The starting design is a nanobody that sits across several strands and loops of a metal-dependent hydrolase from Chromatiaceae. Its CDR1 and CDR2 gather around a methionine on the target, while CDR3 pairs with the backbone of a strand.

Target sequence: MASAGGAPGRERPLRIATYNIHRTRGRDGLLDPARTAAVIRLLAADVVALQEVEMPPAPSATTPLLAALGGLGYGMVKGPTLFGAGVDYGNLLLTRLPLMTATLRDLSHPGREPRQLVDARLGLTDSAGQSSGVSLRCLATHLGLDATERRGQIAALAAQVDRHLAAGAGPLLLIGDFNEWWHRSRRLEPLDRRLHAVPIRRTFPARWPLLALDRIWYSRGLELTEVAVPGTSTSREASDHLPLVAEFRIAETRGAMTE

Starting nanobody: QVQLVESGGALVQPGGSLRLSCAASGFLSSIYTTSWYRQAPGKEREWVAAINTKGGYIMYEDSVKGRFTISRDDARNTVYLQMNSLKPEDTAVYYCARLETWGGVADLYWGQGTQVTVSS

A model of the two together, with the target as the first chain:
């Protein structure tokens, strides 16, 4: 342990989750936003990437789910991919960290359901709550169901990762539902070459998990300390996926670079 | 609805300085993040700096650290980017973007851009 005069920053836990919520439809066939929000609350995550989320198209409108998530203290970045009469559908990124930037990148393959990448920059704070001068890049997605479609999408994700790593931006996470069955899928190799993979966990179907569709990758600057698939009676009912949670240690930086 | 107007872009010599302004109007939240982006011809738009009202959080892209300073004036609903020691590589259209937060949900607004040219 280094002294304060020349000390490295303190370890700071960072909890990340990904969760395909299946429109809040449980295994009972019922839409239950409160049940979904209860699962999310118990994850105790700083950042949650959600997939299959219904959301209002108007900026000022809300849904029972989004209101509940706001009540939990989350900022939210909407990433809709389908647009309908009075409801949009797609990705939703939740964060308790300061949201600095947010952009959406198209990952759609011709003739298939539209897909996208949510690309957010989140502020990291030191133990005193001050700006650390370091940000976390969070890339969140929900890839397509077709293998050829996913090959192109994975290549696009790899290119985006390359751009961020070359820019020297702080730690980076890539999270979401990748719709890939095998832990050693050759299609995921471009990502495995660029980032560390969180150990594979089975998340689907929630009743009897057999497939590891939900994945997390991380860059240098983060040290994985925990991986969990919280399988409570509620989480097993609330969606056809279980959530995947990873916890990381990050170094705190003394003095904000922003001064 | 939010409107953003950038101003202050100009032609300057290398080593010169400029101050860009991003004036916001409309129904404004007290919780927001304003970022500056820039886009050089033929390149993707890249993030430059950001300032967040929550905790006064400020961030800079590495290549501008120490040269650029972002600040805010909430009484005028304006965010500034002071650019010093300008280099030809800083030539771009500069855009401000504002993330407004209402009930937890972030909404993104863009300005129309202001041209900065640093000619050797």
């Amino acid at each position: 342990m280094a002294s304060a005069g020349g000390a490295p920053g303190r370890e700071r836990p960072l909890r990340i989750a990904t969760y395909n919520i299946h429109r809040t439809r449980g295994r009972d066939g019922l839409l239950d936003p409160a049940r979904t929000a209860a699962v999310i609350r118990l994850l105790a995550a700083d950042v949650v990437a959600l997939q299959e989320v219904e959301m209002p198209p108007a900026p000022s409108a809300t849904t029972p789910l989004l209101a509940a998530l706001g009540g939990l203290g989350y900022g939210m970045v909407k990433g809709p991919t389908l647009f309908g009469a009075g409801v949009d559908y797609g990705n939703l990124l939740l964060t308790r960290l300061p949201l600095m930037t947010a952009t959406l990148r198209d990952l759609s393959h011709p003739g298939r359901e539209p897909r996208q990448l949510v690309d957010a920059r989140l502020g990291l704070t030191d133990s005193a709550g001050q700006s650390s001068g370091v940000s976390l890049r969070c890339l969140a997605t929900h890839l397509g169901l077709d293998a050829t479609e996913r090959r192109g999408q994975i290549a696009a994700l790899a290119a985006q990762v390359d751009r961020h790593l070359a820019a020297g931006a702080g730690p980076l996470l890539l999270i979401g539902d990748f719709n890939e069955w095998w832990h050693r899928s050759r299609r995921l190799e471009p990502l495995d070459r660029r980032l560390h993979a969180v150990p594979i966990r089975r998340t689907f179907p929630a009743r009897w998990p057999l497939l590891a569709l939900d994945r997390i990758w991380y860059s240098r600057g983060l040290e994985l300390t925990e991986v969990a698939v919280p399988g409570t009676s509620t989480s097993r009912e609330a969606s056809d996926h279980l959530p995947l949670v990873a916890e990381f240690r990050i170094a705190e930086t003394r003095g904000a670079m922003t001064e | 609805q939010v409107q953003l107007v950038e101003s202050g872009g100009a032609l300057v010599q290398p080593g010169g300085s400029l101050r860009l302004s991003c004036a916001a109007s409309g129904f404004l939240s007290s919780i927001y993040t304003t970022s500056w982006y820039r886009q050089a011809p033929g390149k993707e738009r890249e993030w430059v700096a950001a300032i967040n009202t929550k905790g006064g959080y400020i961030m800079y892209e590495d290549s501008v650290k120490g040269r650029f300073t972002i600040s805010r004036d909430d009484a005028r609903n304006t965010v500034y980017l002071q650019m010093n020691s300008l280099k030809p590589e800083d030539t771009a259209v500069y855009y401000c973007a504002r993330l407004e937060t209402w009930g937890g949900v972030a909404d993104l607004y863009w300005g129309q851009g202001t041209q900065v040219t640093v000619s050797s």

Every structure and every effect on binding here is computed rather than measured. Residues are numbered sequentially along each chain, not by an antibody scheme.

That methionine is target M100, touched by binder T33, N52, Y57 and M59. In CDR3, G104 and A106 form backbone hydrogen bonds with target M76, and the framework rests Y37 and W47 on target T101. This design is the first running best.

## Trial 1: M59Q and G104V

Binder M59 lies against target M100, V134 and S135, and G104 bonds to target M76. Do M59Q and G104V reduce affinity?

Yes, predicted affinity falls, and the variant has no reliable placement on the target. Glutamine may be too polar for this patch, or valine may strain the backbone pairing.

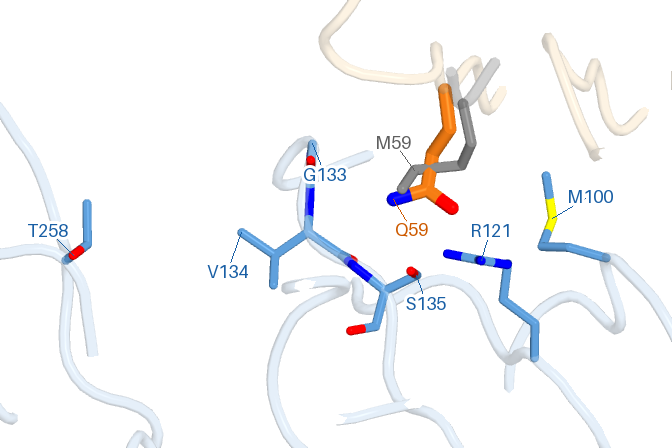
M59Q near target M100, V134 and S135, with the old side chain gray, the new one orange and target residues blue. Throughout, dashed lines are the polar contacts of just the one model drawn; the description keeps to bonds found in a majority of the models.

## Trial 2: V105E and A106V

In CDR3, V105 touches target M76 and K78, while A106 bonds to the M76 backbone. How would V105E and A106V change the interaction?

They would be expected to weaken it, and no clear binding pose emerges. Glutamate could in principle pair with the lysine, but it may be a poor neighbour for methionine. Valine's extra bulk could also matter.

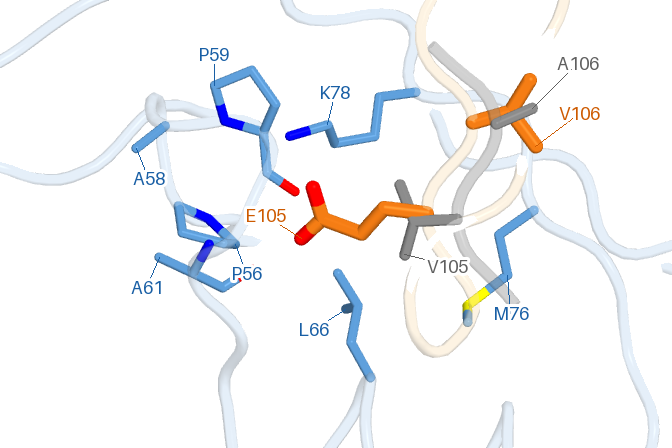
V105E and A106V, overlaid on the earlier pose, near target M76 and K78.

## Trial 3: T33R and D107E

Binder T33 hydrogen-bonds to the backbone of target L99 and touches M100. Binder D107 rests on target P59. What do T33R and D107E do to binding?

They impair predicted binding, leaving the pose uncertain. Arginine may be too long for the space beside M100, though its effect cannot be separated from the glutamate's.

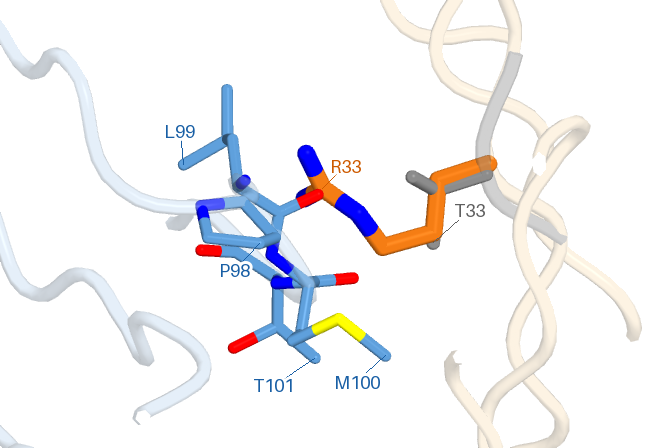
T33R, overlaid on the earlier pose, near target L99 and M100.

## Trial 4: N52L and Y57F

In CDR2, N52 touches target M100. Y57 spreads over target P98, M100, G123, L124, T125 and S131, and hydrogen-bonds to the backbones of L124 and V134. Is binding up, down or flat after N52L and Y57F?

Down, in the prediction, with no dependable contacts to inspect. Both edits remove polar groups, so lost hydrogen bonding is plausible, but neither can be blamed alone.

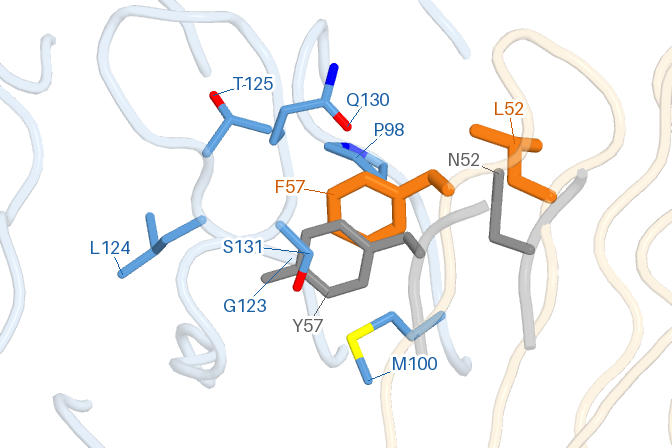
N52L and Y57F near target P98, M100 and L124.

## Trial 5: G104S and D107T

Binder G104 pairs with the backbone of target M76, and D107 touches target P59. Are G104S and D107T favourable changes?

They are predicted to be about neutral, so the starting design remains the running best. S104 keeps the backbone bond, while T107 only grazes P59. Position 104 appears to have room for a small side chain.

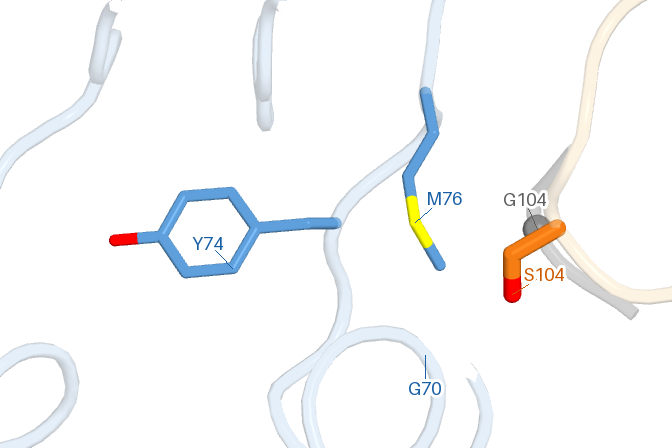
G104S near target G70, Y74 and M76.

## Trial 6: T33N and L99V

Binder T33 meets target L99 and M100, and the binder's own L99 lies against target L99 and T101. Do T33N and L99V reduce affinity?

Yes, computed affinity drops, and the nanobody finds no settled position. Valine may fall short of the surface that leucine reaches, or asparagine may fit poorly beside M100.

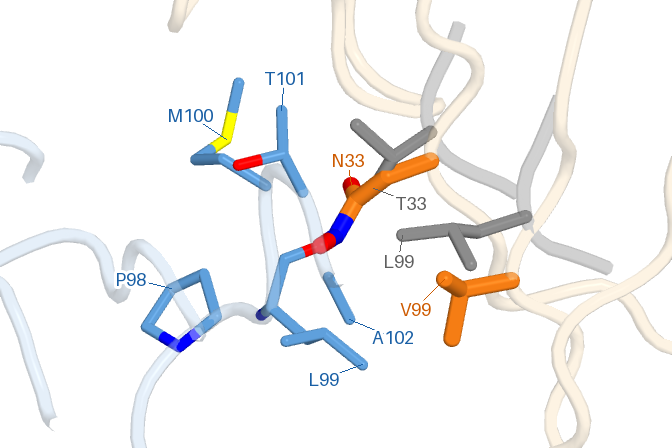
T33N and L99V near target L99, M100 and T101.

## Trial 7: N52W and M59S

Binder N52 and M59 both touch target M100, with M59 also reaching V134 and S135. How would N52W and M59S change the interaction?

They would weaken it, by the prediction, which offers no trustworthy pose. Tryptophan may crowd M100, while serine would take away some of its nonpolar cover.

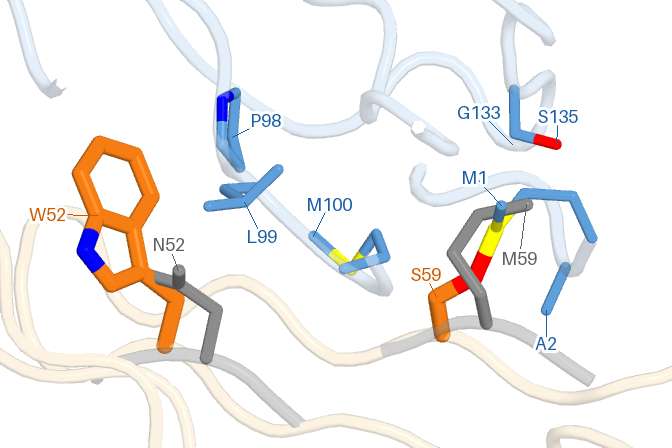
N52W and M59S near target L99, M100 and S135.

## Trial 8: T33S and T101E

Binder T33 bonds to the backbone of target L99 and touches M100. The binder's T101, in CDR3, has no steady partner on the target. What do T33S and T101E do to binding?

They greatly enhance predicted binding, and both enter the new running best. S33 still touches M100 and now bonds to its backbone, while E101 just brushes target G75 and L99. Elsewhere, binder N52 gains a bond to the target L99 backbone, Y37 meets target T103, and D107 forms a salt bridge with target K78.

Serine keeps threonine's hydroxyl but lacks its methyl group, which may let the surfaces settle together. The credit still belongs to the pair, since neither edit is tested alone.

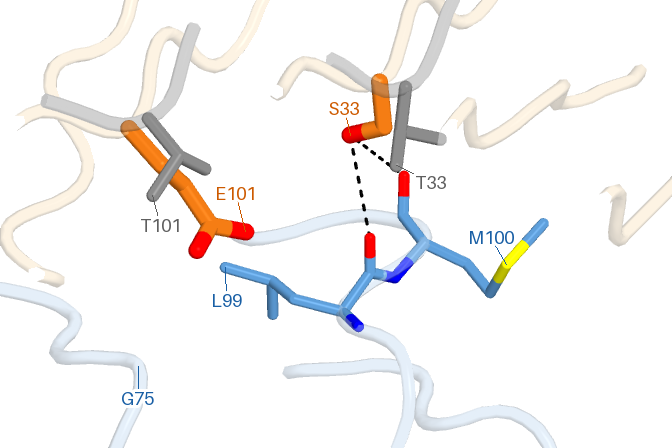
T33S and T101E near target G75, L99 and M100.

## Trial 9: I51Y and N52D

Binder I51 only skims target M100, while N52 touches it and bonds to the target L99 backbone. Is binding up, down or flat after I51Y and N52D?

Sharply down, as modelled, with the pose unresolved. Aspartate cannot donate a side-chain hydrogen bond as asparagine can, which may break the link to L99. Tyrosine might also distort CDR2.

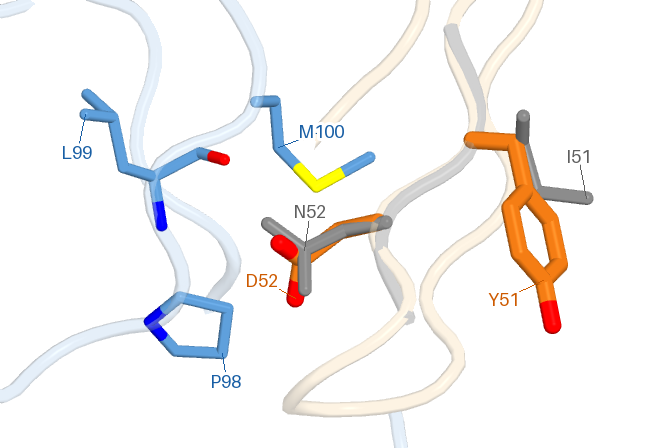
I51Y and N52D, overlaid on the earlier pose, near target P98, L99 and M100.

## Trial 10: A50Y and Y57L

Binder A50 sits against target M100, and Y57 covers the adjoining patch, including target P98, L124 and T125. Are A50Y and Y57L favourable changes?

No, they are predicted to be strongly unfavourable, and no convincing complex forms. Tyrosine probably needs more room than alanine leaves, and leucine may be a poor substitute for a broad, flat ring.

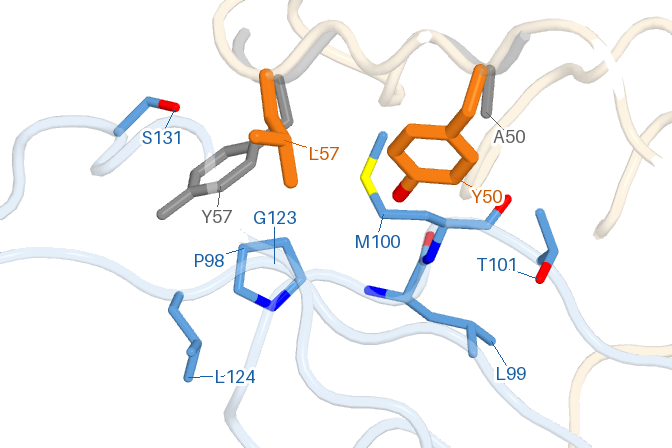
A50Y and Y57L, overlaid on the earlier pose, near target P98, M100 and L124.

## Trial 11: Y57F and D107W

Binder Y57 covers that same patch and bonds to the backbone of target L124. D107 touches target P59 and pairs with K78. Do Y57F and D107W reduce affinity?

No, predicted affinity rises, and both edits join the running best. F57 loses the bond and contact with L124 but keeps target P98, M100, G123, T125 and S131. W107 gives up the salt bridge to lie across target P57, A58, P59 and K78, and binder W102 now reaches P59 too.

Aromatic rings stack well on prolines, so tryptophan is a plausible, though unisolated, source of the gain. The hydroxyl at 57 looks dispensable here, which casts some suspicion on N52L in trial 4.

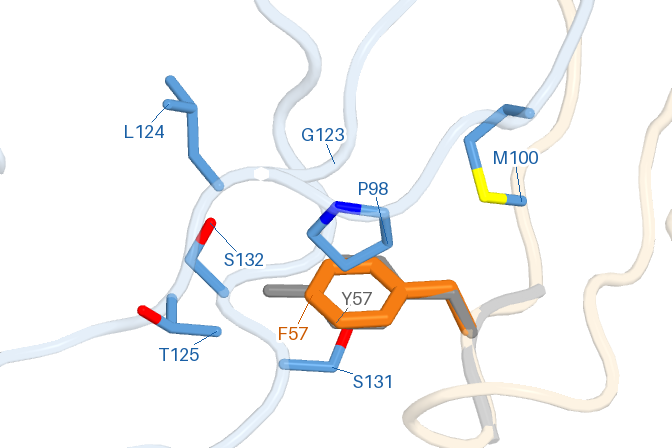
Y57F near target P98, M100, L124 and T125.

## Trial 12: V105D and L108Q

Binder V105 rests on target M76 and K78, while L108 makes only glancing contact with target A102. How would V105D and L108Q change the interaction?

They would be expected to weaken it severely, and the binder can no longer be placed reliably. As with V105E, putting a charge against methionine may cost more than the nearby lysine repays.

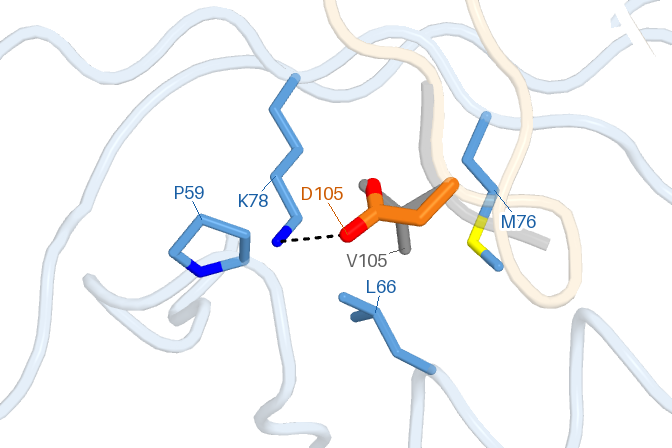
V105D near target P59, L66, M76 and K78.

## Trial 13: V105D and W107G

Binder V105 touches target M76 and K78, and W107 covers the target loop from P57 to P59. What do V105D and W107G do to binding?

They badly impair modelled binding, with no clear pose remaining. Glycine removes the ring that covered the prolines. Every variant with an acid at 105 has also lost ground, though always alongside a second edit.

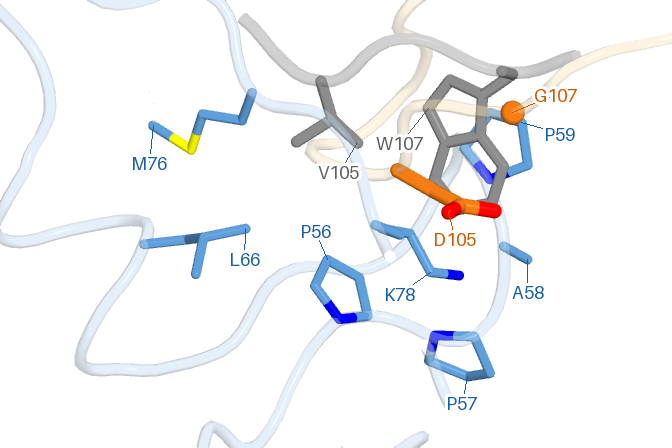
V105D and W107G, overlaid on the earlier pose, near target P57, P59, M76 and K78.

## Trial 14: M59Y and G104L

Binder M59 fits against target M100, G133, V134 and S135, and G104 bonds to target M76. Is binding up, down or flat after M59Y and G104L?

Far down, in the prediction, and the contacts are too uncertain to read. A rigid ring may not fit where flexible methionine does. Leucine, like valine, may also be too bulky at 104, where serine is tolerated.

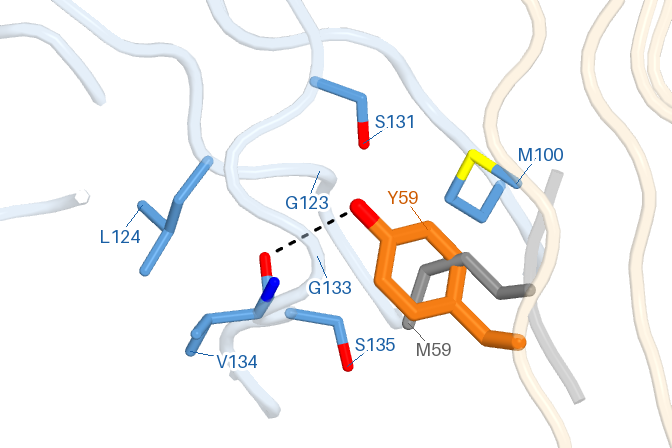
M59Y near target M100, G133, V134 and S135.

## Trial 15: F57I and L99E

Binder F57 lies over the patch around target P98 and M100, and binder L99 touches target L99, T101 and A102. Are F57I and L99E favourable changes?

No, the computed effect is strongly unfavourable, and the pose is in doubt. Isoleucine lacks the ring's flat face, and glutamate would probably bury a charge without a partner.

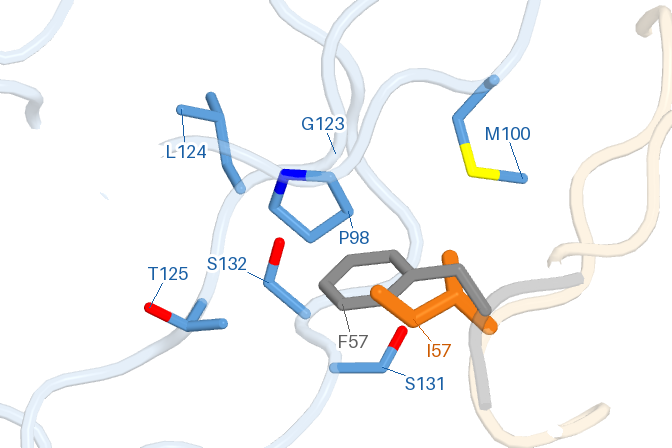
F57I, overlaid on the earlier pose, near target P98, M100 and T125.

## What the target wants

The best design overall comes from trial 11 and carries T33S, Y57F, T101E and D107W. It is predicted to bind far better than the start, with moderate confidence in the interface.

Its sequence: QVQLVESGGALVQPGGSLRLSCAASGFLSSIYSTSWYRQAPGKEREWVAAINTKGGFIMYEDSVKGRFTISRDDARNTVYLQMNSLKPEDTAVYYCARLEEWGGVAWLYWGQGTQVTVSS

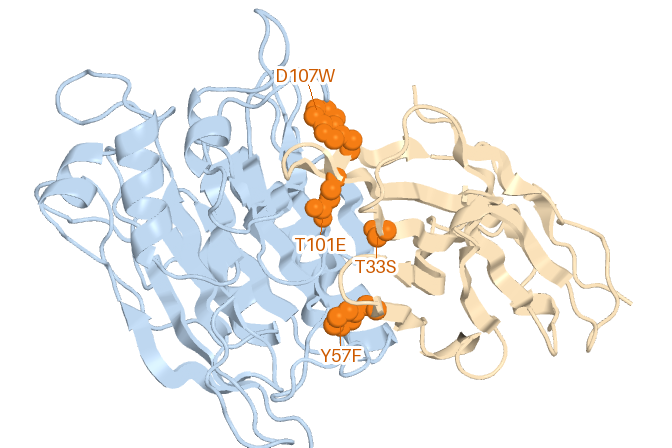
The final complex, with the target pale blue, the binder pale orange and side chains that differ from the start as orange spheres.

The predictions favour a close fit around target M100: a small hydroxyl side chain at binder position 33, alanine at 50, asparagine at 52, an aromatic ring at 57 and methionine at 59. The framework adds support, with W47 on target T101 and R121, Y37 and W110 on T103, and E44 forming salt bridges with R105 and R163.

In CDR3, they favour nonpolar side chains at 99 and 105, small residues at 104 and 106 for backbone pairing with target M76, and tryptophan at 107 against the target's proline-rich loop. Glutamate at 101 belongs to the best design, but its light contacts explain little.

Because the edits come in pairs, these preferences are inferences. With that caution, the predictions argue against bulky replacements around target M100, large side chains at binder position 104, acids at 99 or 105, and losing the ring at 57 or 107.